# Point mutations in a nanobody designed against a Rothia chemotaxis protein

Target, a chemotaxis protein from Rothia: MSNPVDSRQTVYGIPENIAYVHSEEFAKYSPTATYLANLANGELSVLQDSASIIWSIFEDPMSLQDAIDVLCEMYEQPIETMGPQIEGFIPELLSKGLLEAR

Starting nanobody (VHH): EVQLVESGGGVVQPGGSLRLSCAASGFTFRNYFLYWYRQAAGIERELIASIMLPDSTNYVDSVKGRFTISRDNSENTMYLQMNSLRAEDTGLYYCAAADMLKPSIDGINLYWGQGTLVTVSS

Predicted starting complex, target first:
């Protein structure tokens, strides 16, 4: 399978069966958290810090490459550093049903 | 090995100031979200200040305007400037860091210091 370039052109978005709420400011254990419920199977998930930020970018569906570009600017990090890490997180989100290819 | 070491705690009178430091070894602060927590006796540790993207700072209401979080990436050190100190600021102060580049689901991925004691007493 040689699809890393193709996967970066894939547009991702939040599945409509995911209900979520972003934490109130200064949650007890993390300043940034997202609490998610998969309404199809009842699974609950928590995303904290970078996980919350990365997932949340896809509230407006966009390609993985566009998401990497935005996040690299936000983090003030080079694409060579951030790109592989963000790309590596996508399969976890997909496997948990928290993100979907569009 | 990632290590965080706080310093600068001590005894101060109400209205006084202290500056806490958090020195890191084993990693570079530039790639981390940075936090200060405090714990008063008998209470769970609470987040009081953070530095996130792109040096966006946030504070709990009880310290806004009195405390300032900052970092010096060239010295791999984070600071908490505490002014107008009150008796209720007494507690153990911890620095913490989260790797920007290691997101995970259902994980709390903070590195912690050992804490430095601040006592505000008349």
């Amino acid at each position: 399978m040689s699809n890393p370039v193709d996967s970066r052109q894939t547009v991702y978005g939040i599945p409509e069966n995911i209900a979520y709420v972003h934490s109130e400011e200064f949650a007890k254990y993390s300043p940034t958290a997202t609490y998610l419920a998969n309404l199809a199977n009842g699974e609950l998930s928590v995303l904290q810090d970078s996980a919350s930020i990365i997932w949340s970018i896809f509230e407006d569906p966009m390609s993985l490459q566009d998401a990497i570009d935005v996040l690299c600017e936000m983090y003030e990090q080079p694409i060579e550093t951030m790109g592989p890490q963000i790309e590596g997180f996508i399969p976890e989100l997909l496997s948990k049903g928290l993100l979907e290819a569009r | 090995e990632v290590q965080l070491v706080e310093s600068g705690g001590g005894v101060v009178q109400p209205g006084g100031s202290l500056r806490l430091s958090c020195a890191a070894s084993g990693f570079t602060f530039r790639n981390y979200f940075l936090y200060w927590y405090r714990q008063a006796a008998g209470i769970e540790r609470e987040l009081i200040a953070s530095i996130m993207l792109p040096d966006s700072t946030n504070y709990v209401d009880s310290v806004k305007g009195r405390f300032t979080i900052s970092r010096d990436n060239s010295e791999n050190t984070m600071y908490l400037q505490m002014n107008s100190l009150r008796a209720e600021d007494t507690g153990l102060y911890y620095c913490a860091a989260a790797d920007m580049l290691k997101p995970s689901i259902d994980g709390i991925n903070l590195y912690w210091g050992q804490g430095t004691l601040v006592t505000v007493s008349s």

The target site comprised a strand (Leu44–Gln48), helical surfaces bearing Ser50, Tyr75 and Phe89, and loops carrying Phe26, Asp49 and Glu76. The nanobody met it with all three CDRs and some framework residues. All structures and binding effects described here were computed, not measured. Numbering runs sequentially along each chain and follows no antibody scheme. Each mutant was made from, and compared with, the current lead, initially the starting nanobody.

## 1. P103F

With P103F, predicted affinity rose sharply. In CDR3, Pro103 had rested against target Ser50, Ala51, Ile54 and Phe89. Phenylalanine kept these partners and reached target Gln85 and Ile86, probably filling the largely nonpolar space between helices more completely. Nearby, binder Leu101 gained contact with target Gln77 and a backbone hydrogen bond to Gln85. This mutant became the current lead.

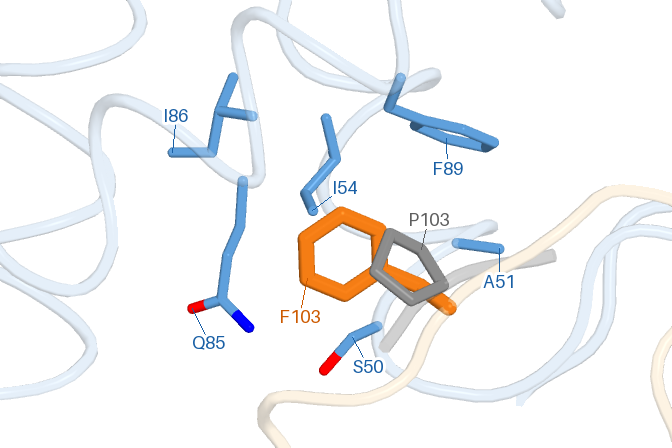
P103F, with the old side chain gray, the new one orange, and target residues including Ile54, Gln85, Ile86 and Phe89 blue. Only one of the repeated predictions is pictured each time, with dashes for its possible hydrogen bonds; the discussion ignores those that don't recur across predictions.

## 2. S104Y

With S104Y in place, the nanobody was predicted to bind about as well as before. CDR3 Ser104 only grazed target Leu47, Ala51, Phe89 and Glu92, and the larger tyrosine found no firmer contact. Serine was retained.

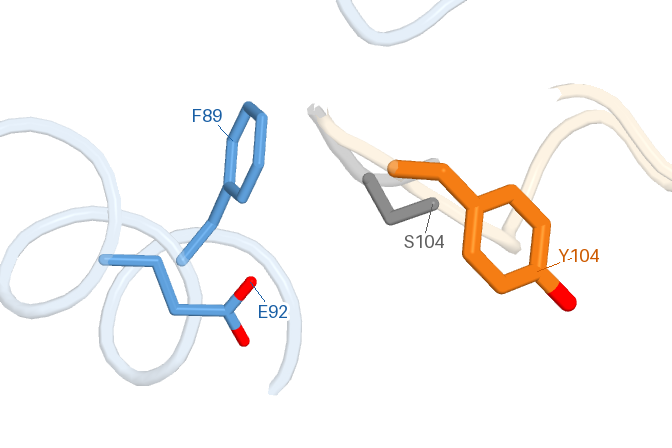
S104Y beside target Phe89 and Glu92.

## 3. F33Q

F33Q was modelled as detrimental to binding relative to the current lead. In CDR1, Phe33 lay against target Asp49, Ile53 and Tyr75. Glutamine exchanged this packing for a hydrogen bond to target Ser50, which apparently did not compensate for the ring. Binder Leu101 also lost its bond to target Gln85.

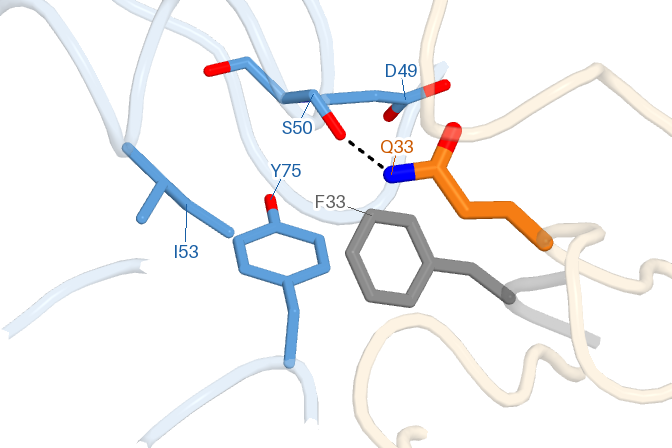
F33Q with target Asp49, Ser50, Ile53 and Tyr75.

## 4. F33V

F33V left predicted affinity much lower. Valine made no lasting contact where Phe33 had packed, and binder Leu53 lost target Met74 and Tyr75. Hydrophobicity alone seemed insufficient without the reach of the ring.

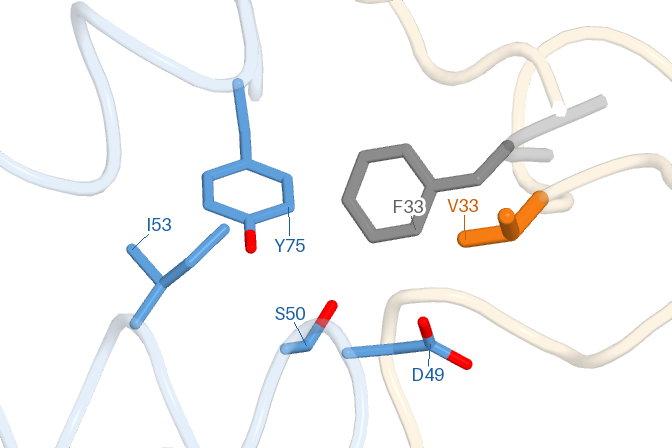
F33V with target Asp49, Ser50, Ile53 and Tyr75.

## 5. F103L

The F103L mutation hurt predicted binding severely. Phe103 had spanned the target helices carrying Ile54 and Phe89, whereas the leucine mutant could not be placed reliably. Loss of the broad aromatic face may have mattered, but there were no dependable contacts to confirm this.

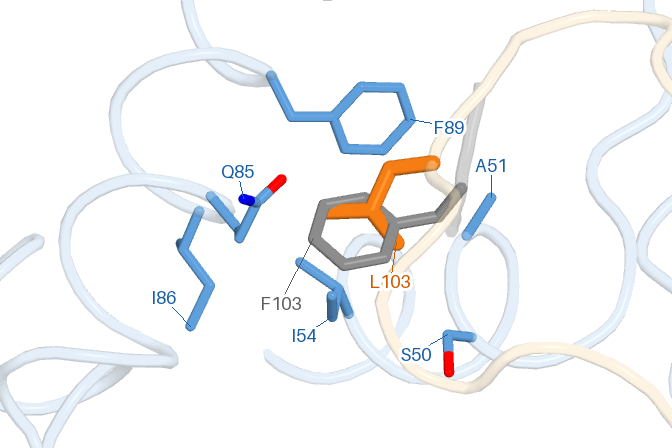
F103L with target residues including Ile54, Gln85 and Phe89.

## 6. Y35F

For Y35F, computed affinity fell steeply. CDR1 Tyr35 touched target Pro31 and hydrogen-bonded to target Asp49. Phenylalanine preserved the packing but lacked the hydroxyl, suggesting that the bond to this acidic residue was an important anchor.

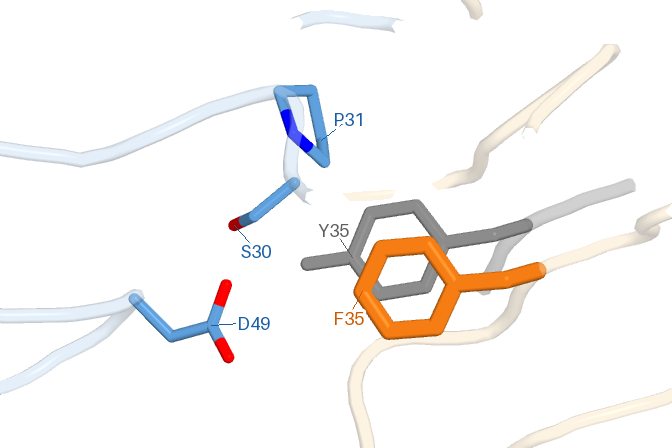
Y35F near target Ser30, Pro31 and Asp49.

## 7. I105L

Carrying I105L, the nanobody was expected to bind less well. CDR3 Ile105 nestled among target Leu47, Phe89, Glu92, Leu93, Lys96 and Leu98. Leucine added a backbone hydrogen bond to Glu92 but lost the target leucines, and binder Asp106 lost its bonds to the backbone of target Val46. The altered branching probably fitted this hydrophobic patch poorly and disturbed the adjoining backbone.

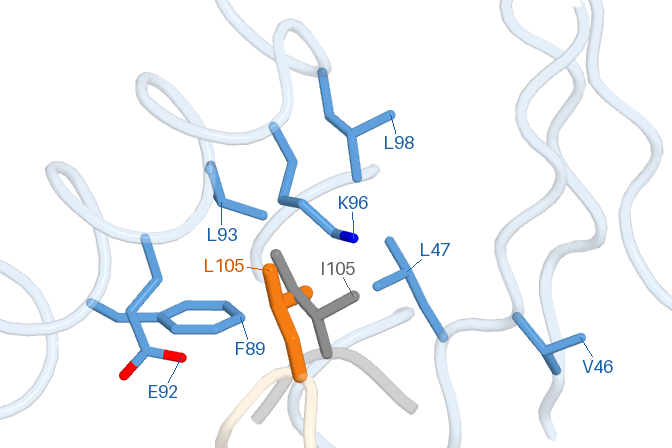
I105L with target residues including Val46, Leu47, Leu93 and Leu98.

## 8. M100V

M100V was predicted to be strongly detrimental to binding. Like methionine, valine at this CDR3 position touched target Tyr75 and bonded through its backbone to target Ser50. The losses lay elsewhere, between binder Leu53 and target Met74, and between binder Leu101 and target Gln85. A short side chain branched near the backbone may have unsettled the surrounding loops.

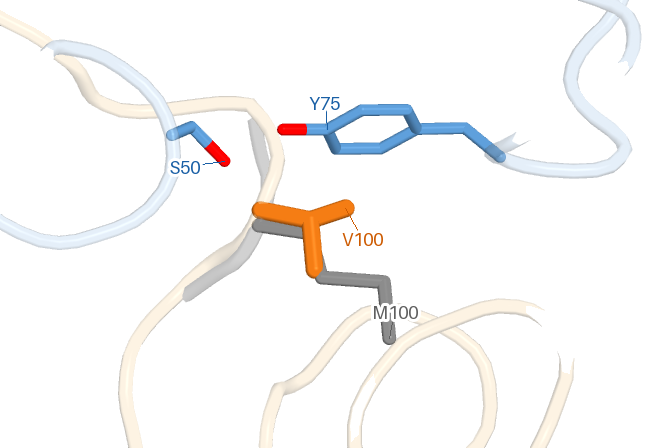
M100V beside target Ser50 and Tyr75.

## 9. M100E

M100E left modelled affinity lower. Glutamate retained the contacts with target Ser50 and Tyr75, so these did not explain the decline. Placing a charge where methionine had offered a nonpolar surface may have carried a desolvation cost.

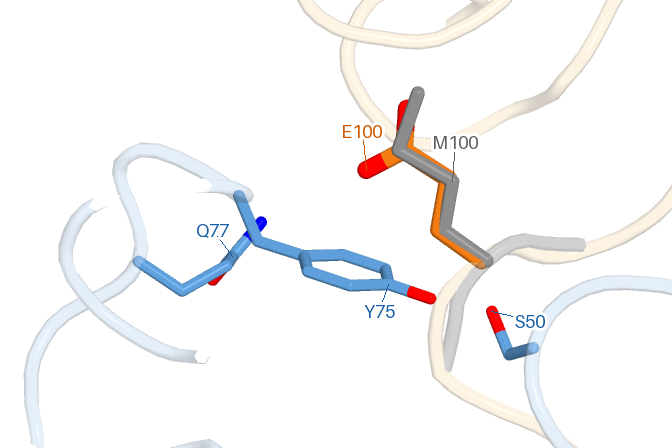
M100E near target Ser50, Tyr75 and Gln77.

## 10. P54R

The P54R mutation helped predicted binding. In the current lead, CDR2 Pro54 had no persistent target contact. Arginine hydrogen-bonded to the backbone of target Glu73 and lay against Glu76, its length and positive charge plausibly suiting this acidic edge. Elsewhere, binder Tyr35 moved its packing from target Pro31 to Thr32, and binder Leu47 and Ser50 gained target Phe26. This mutant, P103F+P54R, became the current lead.

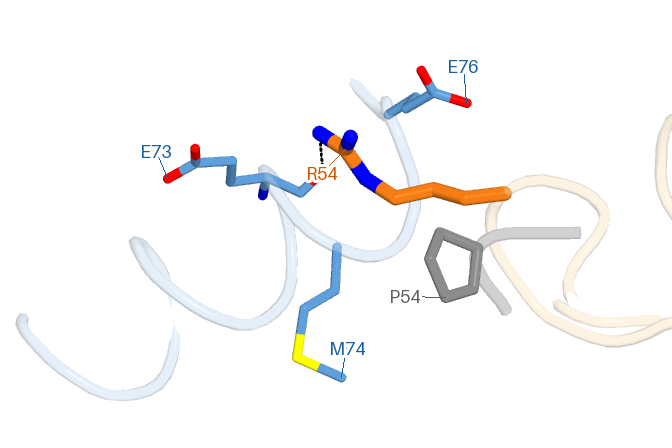
P54R with target Glu73, Met74 and Glu76.

## 11. S104Y

When S104Y was made in the new lead, predicted affinity stayed essentially flat. Tyrosine, like serine, merely brushed target Leu47, Ala51 and Phe89. Contacts elsewhere were gained and lost with no evident net benefit, and the mutation was not kept.

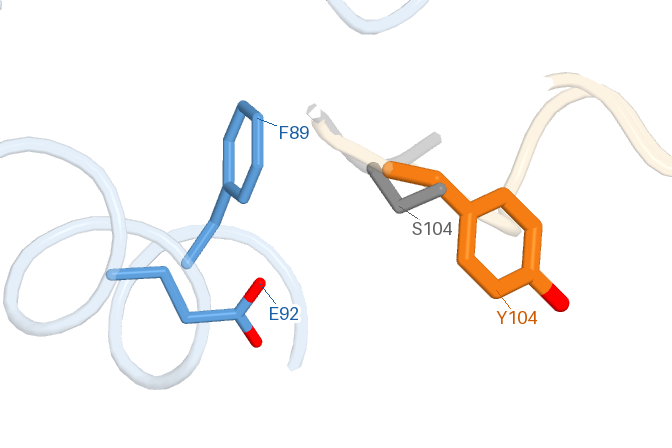
S104Y next to target Phe89 and Glu92.

## 12. R54V

With R54V in place, the nanobody was predicted to bind more weakly. Valine only skimmed target Met74, giving up the bond to Glu73 and the packing against Glu76. It presumably lacked both the reach and the hydrogen-bond donors that arginine supplied.

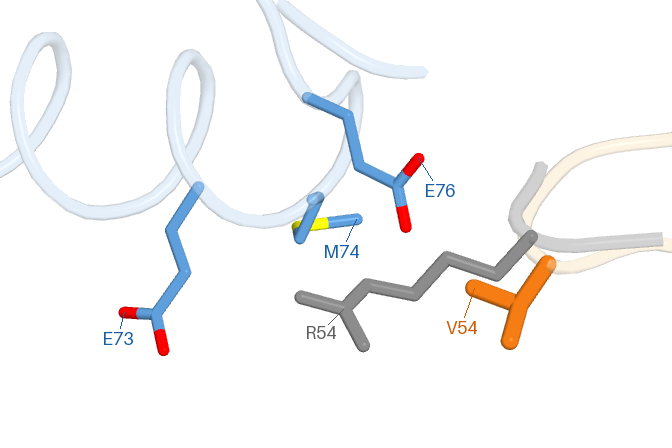
R54V with target Glu73, Met74 and Glu76.

## 13. R54F

R54F was computed to be highly detrimental to binding. Phenylalanine settled against target Met74 but replaced neither the Glu73 bond nor the Glu76 contact. Nonpolar bulk thus appeared a poor substitute for arginine at this acidic edge.

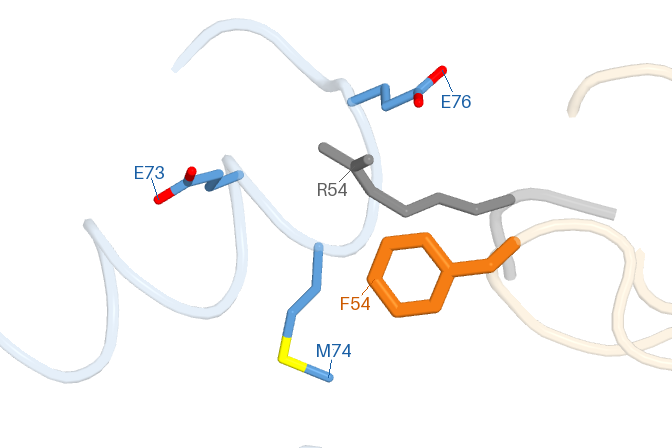
R54F with target Glu73, Met74 and Glu76.

## 14. S104T

S104T left expected affinity about where it was. Threonine formed a hydrogen bond to target Glu92, which serine had scarcely touched. Competition from water may have made such a peripheral bond worth little, and the current lead was unchanged.

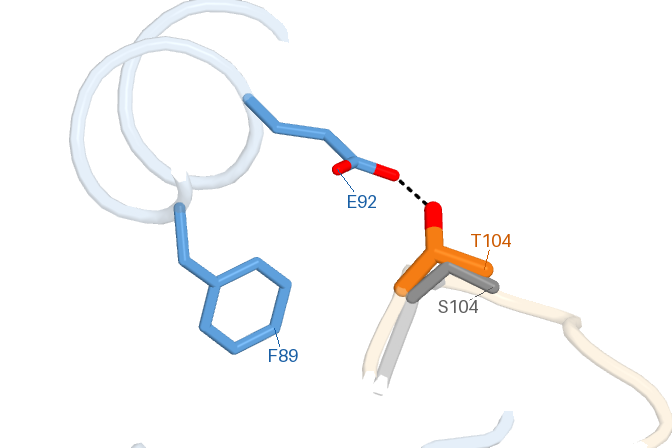
S104T beside target Phe89 and Glu92.

## 15. N109H

The N109H mutation was roughly neutral for predicted binding. CDR3 Asn109 made only glancing contact with target Gln48 and Asp49, and histidine held no stable contact, so there was probably little to lose. Asparagine was retained.

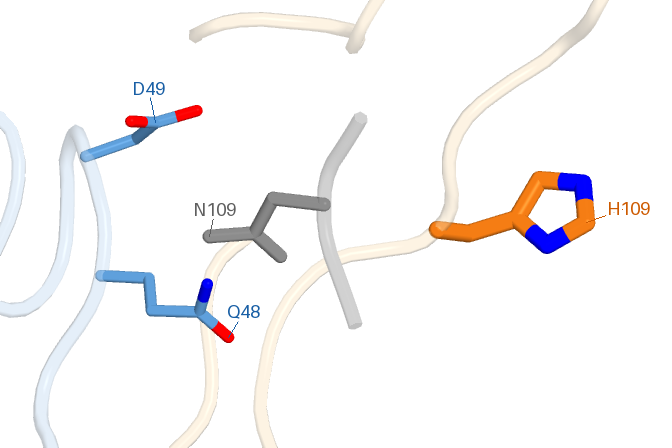
N109H near target Gln48 and Asp49.

## 16. F103T

With F103T, computed affinity went down. Threonine still touched target Ser50, Ala51 and Phe89 but no longer reached Ile54 or Gln85. Binder Leu101 also lost target Met82 and its bond to Gln85. The smaller side chain probably underfilled the space between the helices.

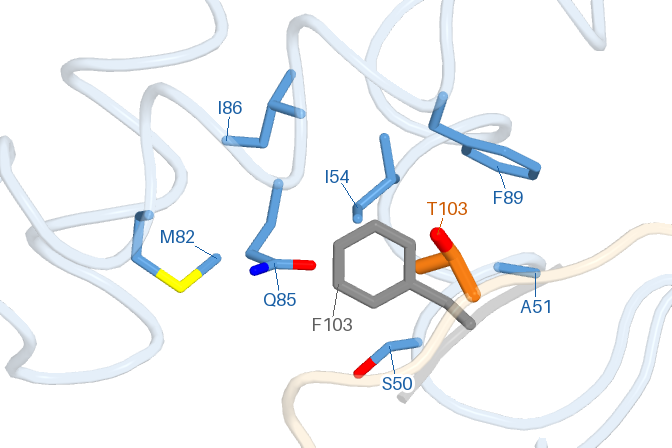
F103T with target residues including Ile54, Met82, Gln85 and Phe89.

## 17. F103H

Bearing F103H, the nanobody was expected to bind less tightly. Histidine kept target Ile54, Gln85 and Phe89 and hydrogen-bonded to target Ser50, but lost Ala51. Binder Phe33 also lost target Ile53 and Tyr75. A smaller, polar ring seemed less suited to this pocket than phenylalanine.

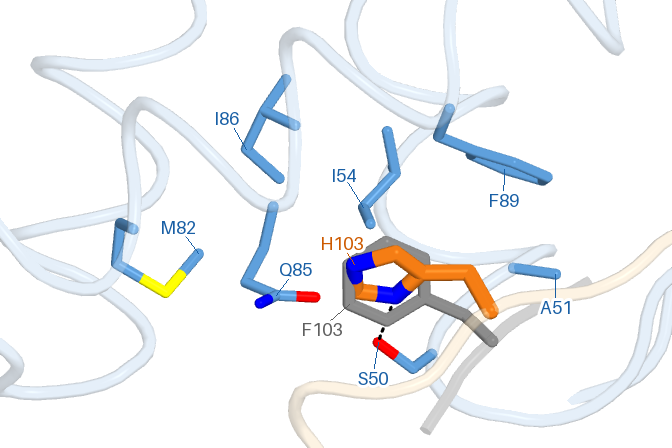
F103H with target residues including Ser50, Ile54, Gln85 and Phe89.

## 18. F33N

F33N was predicted to be severely detrimental to binding. Phe33 had covered target Asp49, Ser50, Ile53 and Tyr75, whereas asparagine hardly reached Asp49, and the nanobody shifted on the target. Together with the glutamine and valine mutants, this suggested that the patch needed a large, flat side chain.

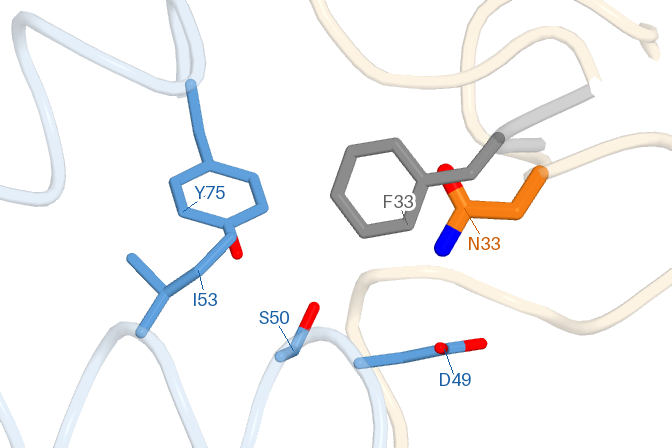
F33N with target Asp49, Ser50, Ile53 and Tyr75.

## Final design and target preferences

The best design was P103F+P54R, which ranked far above the starting nanobody in predicted binding.

Final sequence: EVQLVESGGGVVQPGGSLRLSCAASGFTFRNYFLYWYRQAAGIERELIASIMLRDSTNYVDSVKGRFTISRDNSENTMYLQMNSLRAEDTGLYYCAAADMLKFSIDGINLYWGQGTLVTVSS

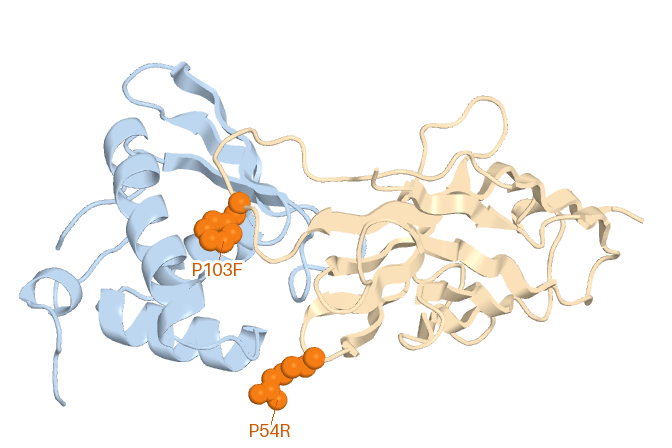
The final complex, with the target pale blue, the nanobody pale orange, and the side chains changed by P103F+P54R as orange spheres.

The predictions favored an interface built on closely fitting nonpolar side chains. Binder Phe103 sat between target Ile54 and Phe89, binder Phe33 covered target Ile53 and Tyr75, and binder Ile105 met the target's leucine-rich patch. At binder position 100, unbranched, uncharged methionine was preferred beside target Tyr75.

The favored polar contacts were the hydroxyl of binder Tyr35 with target Asp49, backbone pairing of binder Asp106 with target Val46, and a long, positively charged donor, binder Arg54, near target Glu73 and Glu76. Binder positions 104 and 109 tolerated the substitutions tried but gained nothing from them.

The predictions argued against smaller or more polar residues at binder positions 33 and 103, leucine at 105, valine or glutamate at 100, nonpolar residues at 54, and removal of the Tyr35 hydroxyl. At positions 33, 103 and 105, a new hydrogen bond did not make up for lost packing.